Researcher: The target is a haloacid dehalogenase from Helotiales: MGTSSIKGGLFTGLHPLLSRLPEPLKSSYLDSRASTLQAFQNHEHQLQKTHPTLPYPSILHLAYLSYAQSLPLTPSPSLSTLESEAQEFSQKIPNWPAFPDTVSALQKLHKYYKLVILSNINEESIEGTIRNNLDIGWDAVYTAQKIGSYKPDLRNFEFLIEHVEEDLGVKKEEILHTAQSLRADHVPVKKMNMTGVWVDRGNEGQDYEKLKDEVAYTWKFSTLGEMADAVEEAFEAQGKKV

The starting design is a 66-residue minibinder: VTEFYDADDDAQWDELLRALAESNPRVIVLSTDPLLLYPDGRGATESSYESAEAAEERLEARRARR

This is the structural model for those sequences.
Amino acid sequence: MGTSSIKGGLFTGLHPLLSRLPEPLKSSYLDSRASTLQAFQNHEHQLQKTHPTLPYPSILHLAYLSYAQSLPLTPSPSLSTLESEAQEFSQKIPNWPAFPDTVSALQKLHKYYKLVILSNINEESIEGTIRNNLDIGWDAVYTAQKIGSYKPDLRNFEFLIEHVEEDLGVKKEEILHTAQSLRADHVPVKKMNMTGVWVDRGNEGQDYEKLKDEVAYTWKFSTLGEMADAVEEAFEAQGKKV
Amino acid sequence: VTEFYDADDDAQWDELLRALAESNPRVIVLSTDPLLLYPDGRGATESSYESAEAAEERLEARRARR
Repeated sequence: MGTSSIKGGLFTGLHPLLSRLPEPLKSSYLDSRASTLQAFQNHEHQLQKTHPTLPYPSILHLAYLSYAQSLPLTPSPSLSTLESEAQEFSQKIPNWPAFPDTVSALQKLHKYYKLVILSNINEESIEGTIRNNLDIGWDAVYTAQKIGSYKPDLRNFEFLIEHVEEDLGVKKEEILHTAQSLRADHVPVKKMNMTGVWVDRGNEGQDYEKLKDEVAYTWKFSTLGEMADAVEEAFEAQGKKV
Repeated sequence: VTEFYDADDDAQWDELLRALAESNPRVIVLSTDPLLLYPDGRGATESSYESAEAAEERLEARRARR
């Protein structure tokens, strides 16, 4: 098993809270990583709705405190301890590493397409992530911080459609919206009548049964690398060239 | 019956490619934070890496047949 670039992930950041749960609840939460993280994300998503202009690190800070309040912590930590932990938790975002396939896939796709980021994080964090891990020559970058709302709010997609036309001369019908998240992306893709590609990254089952009638996409891939290979093969078969 | 083309299904691969070529995108690939480009610090699960391994195996098998 190789070194995981995700050792400092959000689930690991919740460990101070999870370690304070009484058994057998503690073991149950630690063994159920996906459902435990989903429970935290429900707090995050609610705060994004009620505080749409609050930057993502501040959302994470408040979500940590809100999540802690929902748990039967034993013993209950002091407010100053929780505040310190929440602050530390909120600082973990900026160095998210790419998946192994990401950079090469983006380089392949960039031969055929303009590439744009639509992101629910803040400007400073996405700039750092691009500089450190994703410096492939992005044609545009739009963040929740710049927009003033978080996906799946349709304002983010209205902003995207308006600004790709203004900045790049690309019309709505010419957008191929590629995303992993059914909730944040493919529900809006359906509502906005856009064209979608679902890259599920092995997380298909989390929301699929709940959302399958509320989403739209024309293609499904397991990874971005698989999509990039398909695009390259399709363009070569058609005689199209970069 | 087919509302989308699934790359996990080898039988659909050729039609999937044809549909991509015919979609006539000019064309922006849009990325999102969660799990598309990077694990987003939520900690990619073991299933995310297993899915990547399975996708690689499918691609290599397709190449070997061609």

Where does it sit?

Modeller: Its opening loop and first helix lie against the target's Thr218 to Phe221 strand and the helix around Ala230. Its middle loop reaches the target's Trp96 and Phe99, and its second helix meets Glu226 and Asp229. All structures and outcomes here are computed, not measured.

Researcher: What does A7L/A19P/L36Q do?

Modeller: It is predicted to bind worse. Position 7 loses its backbone hydrogen bond to target Lys220, Pro19 leaves target Trp219, and Gln36 trades packing around target Thr178 for a hydrogen bond to Trp96's backbone. The binder shifts, and no single mutation can be blamed.

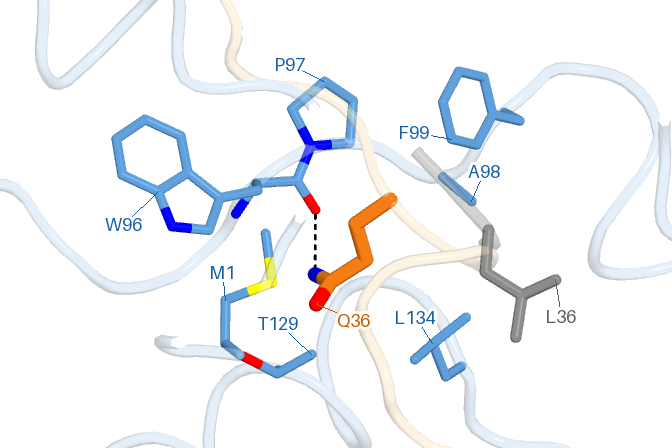
L36Q near target Trp96 and Phe99, with the old side chain gray, the new orange and the target blue. Dashes in these pictures mark polar contacts in a single prediction; the text counts only contacts that most of the models share.

Researcher: And V29N, in the binder's strand?

Modeller: It underperforms in silico. Valine only grazes the target, whereas asparagine hydrogen-bonds to target His177 and pairs its backbone with Leu176 and Thr178. But the binder moves and its Tyr5 loses hold of target Thr218, which may outweigh those gains.

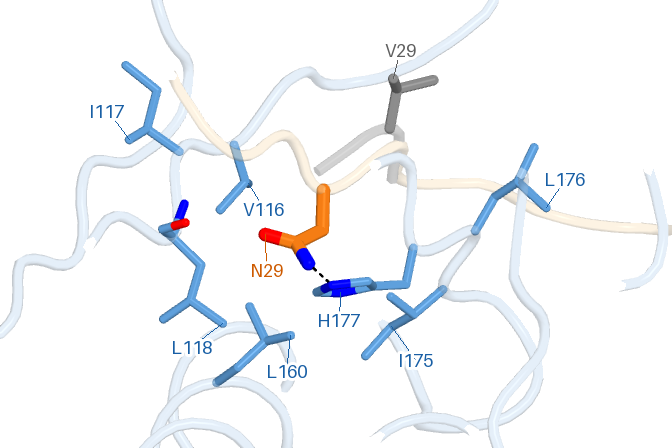
V29N with target Leu160, Leu176 and His177.

Researcher: What about L17Y/I28L/V29I?

Modeller: It is predicted to bind far worse. Binder Leu17 normally rests on the target's Ala230 helix, while positions 28 and 29 skim Val116 and Leu176. The variant has no reliable placement, so the cause is unclear.

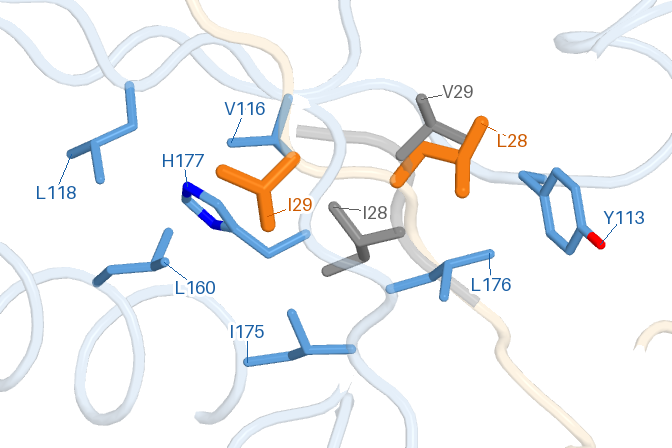
I28L/V29I near target Val116 and Leu176.

Researcher: L20G, in the first helix?

Modeller: That is predicted to be very harmful. Leucine fits against target Trp219, Ala230 and Val231, and with glycine no convincing complex forms. Glycine probably both empties this hydrophobic patch and loosens the helix.

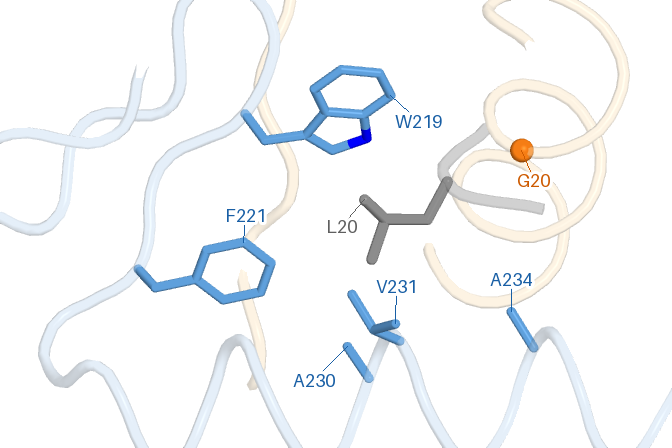
L20G with target Trp219, Ala230 and Val231.

Researcher: How does D6Y/L36K/L37V fare?

Modeller: It is expected to be a much weaker binder, with no dependable position on the target. It removes a salt bridge to target Lys220 and alters two leucines that nestle against Thr178, Leu106 and Leu134. Any of these could matter.

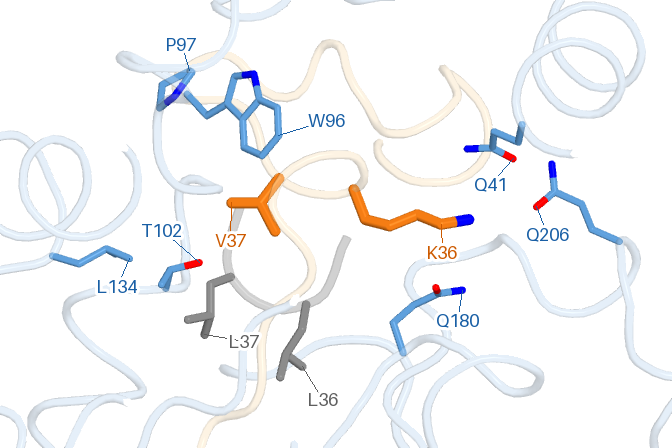
L36K/L37V, laid onto the earlier pose, near target Trp96 and Leu134.

Researcher: And A7N/W13V/G41M?

Modeller: It is predicted to impair binding. Met41 gains packing on target Leu10 and Asn7 bonds to Ser222, but the backbone link to Lys220 goes, and Val13 hardly reaches the Ala230 that tryptophan covers. The losses seem to dominate.

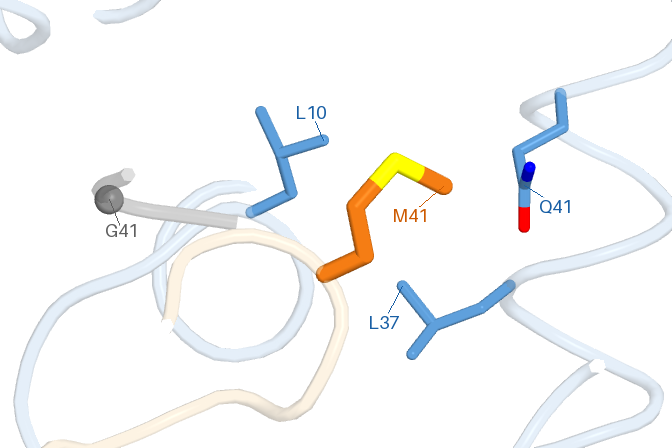
G41M with target Leu10, Leu37 and Gln41.

Researcher: What does L16I do?

Modeller: It is predicted to bind better and becomes the parent sequence. Both side chains touch target Trp219 and Phe221, and binder Trp13 now also meets Glu226. Isoleucine's branching may fit the aromatic pair more closely, though the contacts don't establish why.

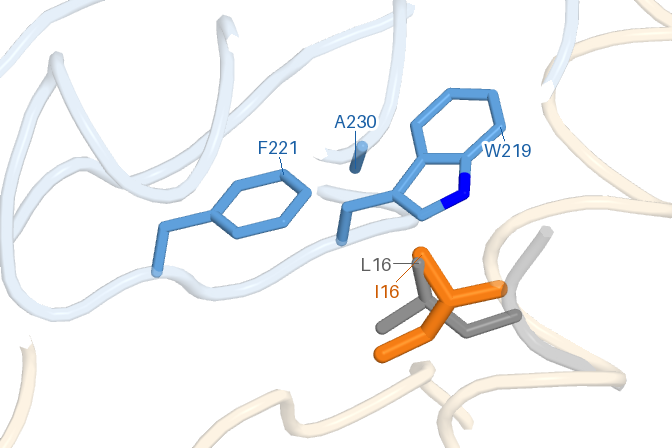
L16I with target Trp219, Phe221 and Ala230.

Researcher: Y5F/L17Q/A44R, on that parent?

Modeller: It is expected to be a weaker binder. Phe5 keeps tyrosine's contacts, and Arg44, like alanine, only brushes the target. Gln17 hydrogen-bonds to target Glu233 but leaves Ala230. Lost hydrophobic cover is a plausible cause, though not an isolated one.

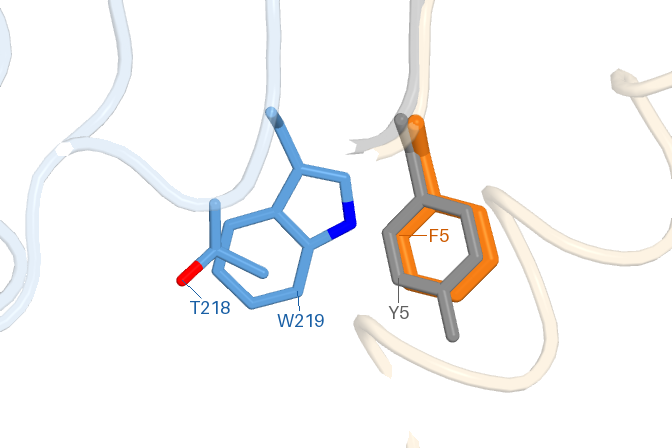
Y5F with target Thr218 and Trp219.

Researcher: What about I28V?

Modeller: It is predicted to be harmless but no gain, so Ile28 stays. In this parent, the binder's strand pairs with the target's. Valine keeps the backbone bonds to target Lys114 and Val116 and most of the packing, giving up Leu109, which suggests one methyl group is dispensable.

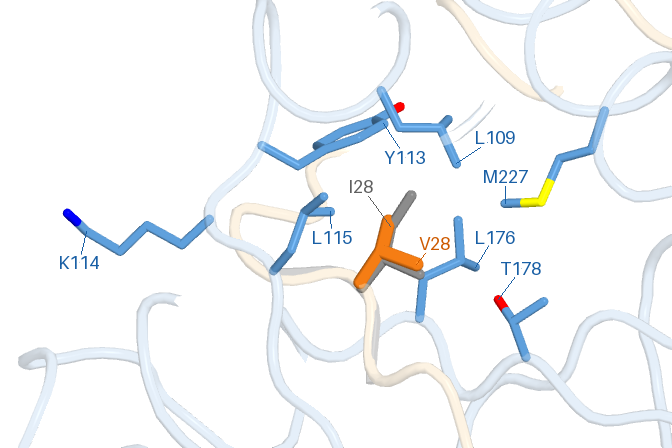
I28V with target Leu109, Tyr113, Leu115 and Leu176.

Researcher: And D6W?

Modeller: It underperforms badly in silico. Aspartate forms a salt bridge with target Lys220, which tryptophan scarcely touches. Binder Asp8 also loses its bonds to Lys220 and Ser222, so the negative charge at position 6 probably steadies this loop.

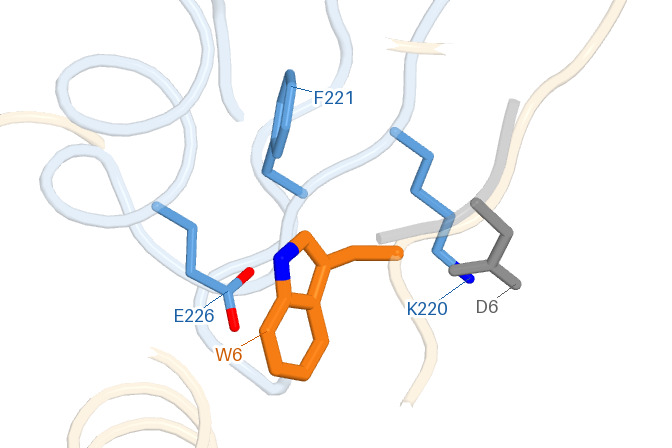
D6W with target Lys220, Phe221 and Glu226.

Researcher: Y38L, in the middle loop?

Modeller: Predicted binding is about the same, and the parent is unchanged. Tyrosine lies on target Ile6, Gly8 and Pro97. Leucine instead packs against Pro97 and Phe99 and bonds backbone to backbone with Pro97, apparently an even trade.

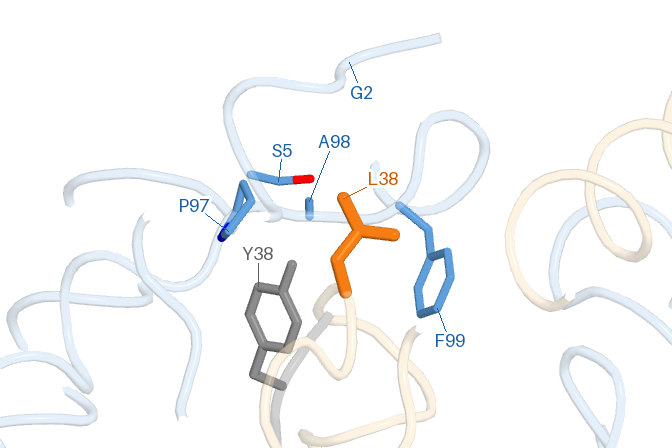
Y38L with target Pro97, Ala98 and Phe99.

Researcher: What does N24P do?

Modeller: It is predicted to be neutral and is not kept. Asparagine has no lasting contact, and proline only skims target Glu173 and Glu174. Neighbouring contacts rearrange, but this position seems peripheral.

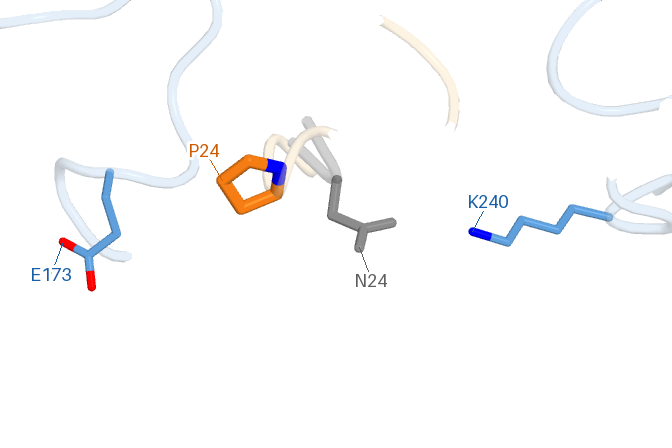
N24P near target Glu173 and Lys240.

Researcher: How about Y5V/V29Y/L30T?

Modeller: It is predicted to impair binding severely, and no credible complex emerges. In the parent, Tyr5 lies on target Trp219, Val29 on Leu160 and Ile175, and Leu30 on Leu115 and Trp138. Crowding at 29 or lost packing at 5 or 30 could be responsible.

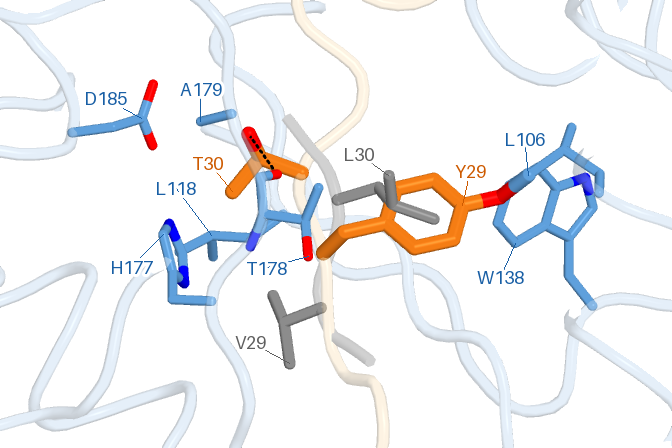
V29Y/L30T with target Trp138, His177 and Thr178.

Researcher: And D8N/L17P/D33L?

Modeller: It is predicted to be very harmful. Asn8 gives up the salt bridge to target Lys220, and binder Asp6 loses its own. Pro17 leaves target Ala230 and may distort the helix, while Leu33, like aspartate, contributes little contact. Their effects cannot be separated.

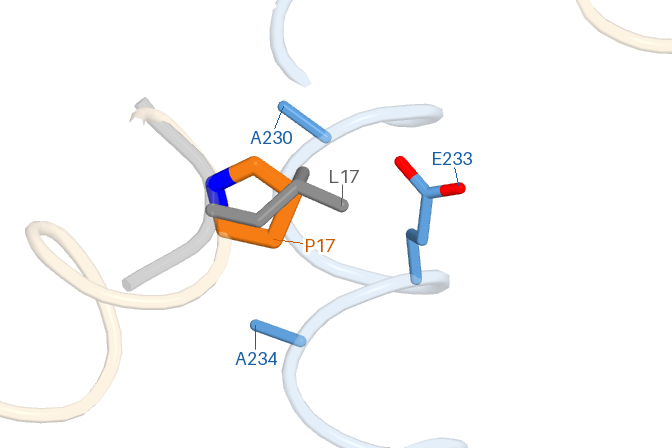
L17P with target Ala230, Glu233 and Ala234.

Researcher: What about R42Y?

Modeller: It performs much like the parent in silico and is not carried forward. Arginine here only grazes the target around Leu37 and Gln41, as does tyrosine, so little seems to be at stake.

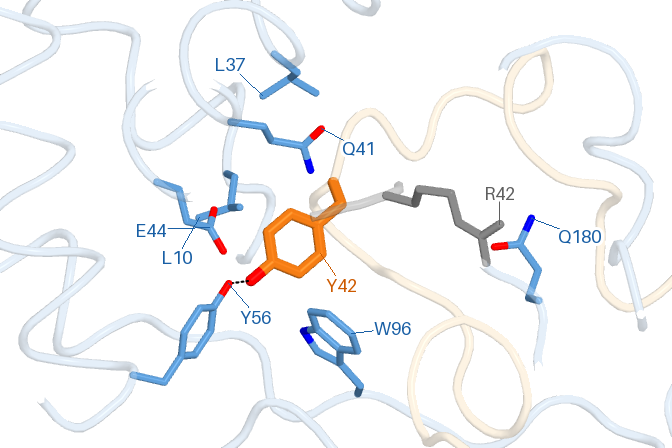
R42Y with target Leu10, Leu37 and Gln41.

Researcher: D6Q/Y38I/R66H?

Modeller: That is expected to be a far weaker binder. Ile38 still packs around target Pro97, but Gln6 and His66 lose salt bridges to Lys220 and Glu233, and binder Asp8 lets go too. The resemblance to D6W points to position 6, without proving it.

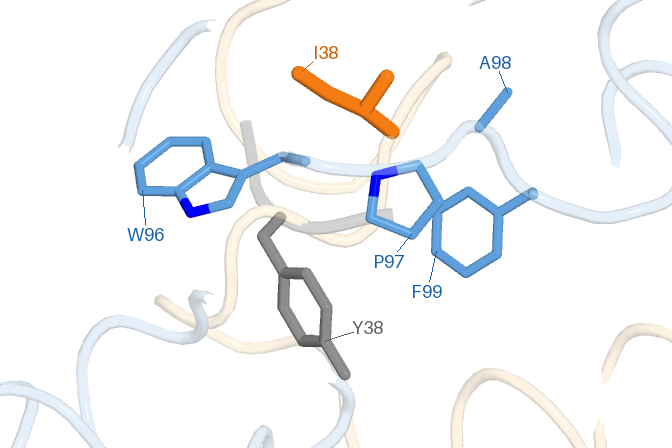
Y38I with target Trp96, Pro97 and Phe99.

Researcher: And S31E/Y38L/S48E?

Modeller: It is predicted to bind far better and becomes the parent sequence. Serine 31's backbone pairing with target Thr178 gives way to glutamate bonding to the backbone of Gln180 and Ser181, despite nearby Asp185. Leu38 again meets target Pro97 and Phe99, and Glu48 swaps serine's hydrogen bond to Arg201 for packing on Phe99. Since Y38L alone is neutral, the gain probably involves one or both glutamates, perhaps together with it.

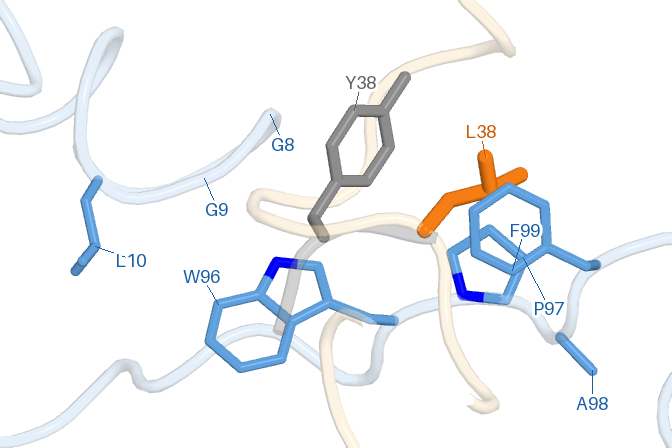
Y38L with target Trp96, Pro97 and Phe99.

Researcher: What does E48Y do from there?

Modeller: It is predicted to bind worse. Tyrosine keeps target Phe99 and adds Arg201, but binder Asp40 loses contacts with target Leu10, Phe11 and Leu37. The bulkier ring may disturb the middle loop indirectly.

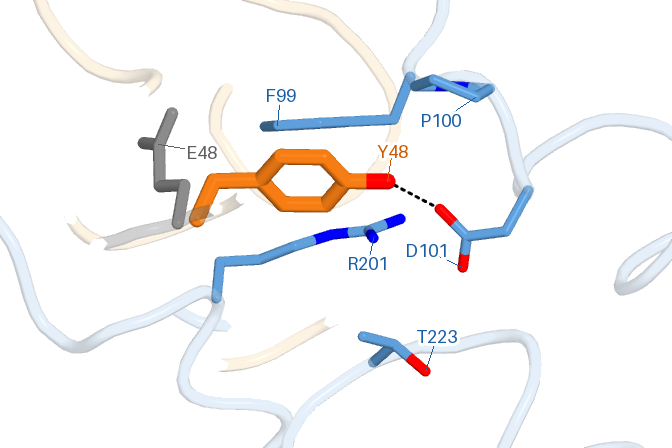
E48Y with target Phe99 and Arg201.

Researcher: Which design is best overall?

Modeller: The one carrying L16I/S31E/Y38L/S48E, predicted to bind far better than the start: VTEFYDADDDAQWDEILRALAESNPRVIVLETDPLLLLPDGRGATESEYESAEAAEERLEARRARR

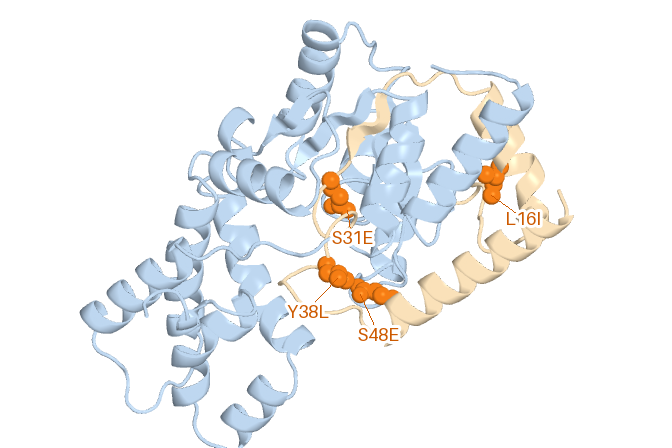
The final complex, with the target pale blue, the binder pale orange and the changed side chains as orange spheres.

Researcher: What does this target want from a binder?

Modeller: The predictions favor a loop whose backbone pairs with target Thr218 and Lys220, with aspartate at binder position 6, supported by Asp8, meeting that lysine. They favor hydrophobic cover over target Trp219, Phe221 and Ala230, especially from binder Ile16 and Leu20, alongside Trp13 and Leu17.

In the best model, hydrophobic binder residues 27 to 30 pair between the target strands containing Val116 and Leu176. Binder leucines 35 to 38 fill the surface around target Trp96, Phe99, Leu134 and Thr178, with glutamates at 31 and 48 nearby. Binder arginines 58, 62, 63 and 66 complement target Glu226, Asp229 and Glu233, though none is tested alone.

The predictions argue against removing the charge at 6, and against glycine at 20, asparagine at 29 and tyrosine at 48. Proline in the first helix is suspect but appears only in combinations. Positions 24 and 42 look tolerant, and extra contacts at one position do not guarantee better predicted binding.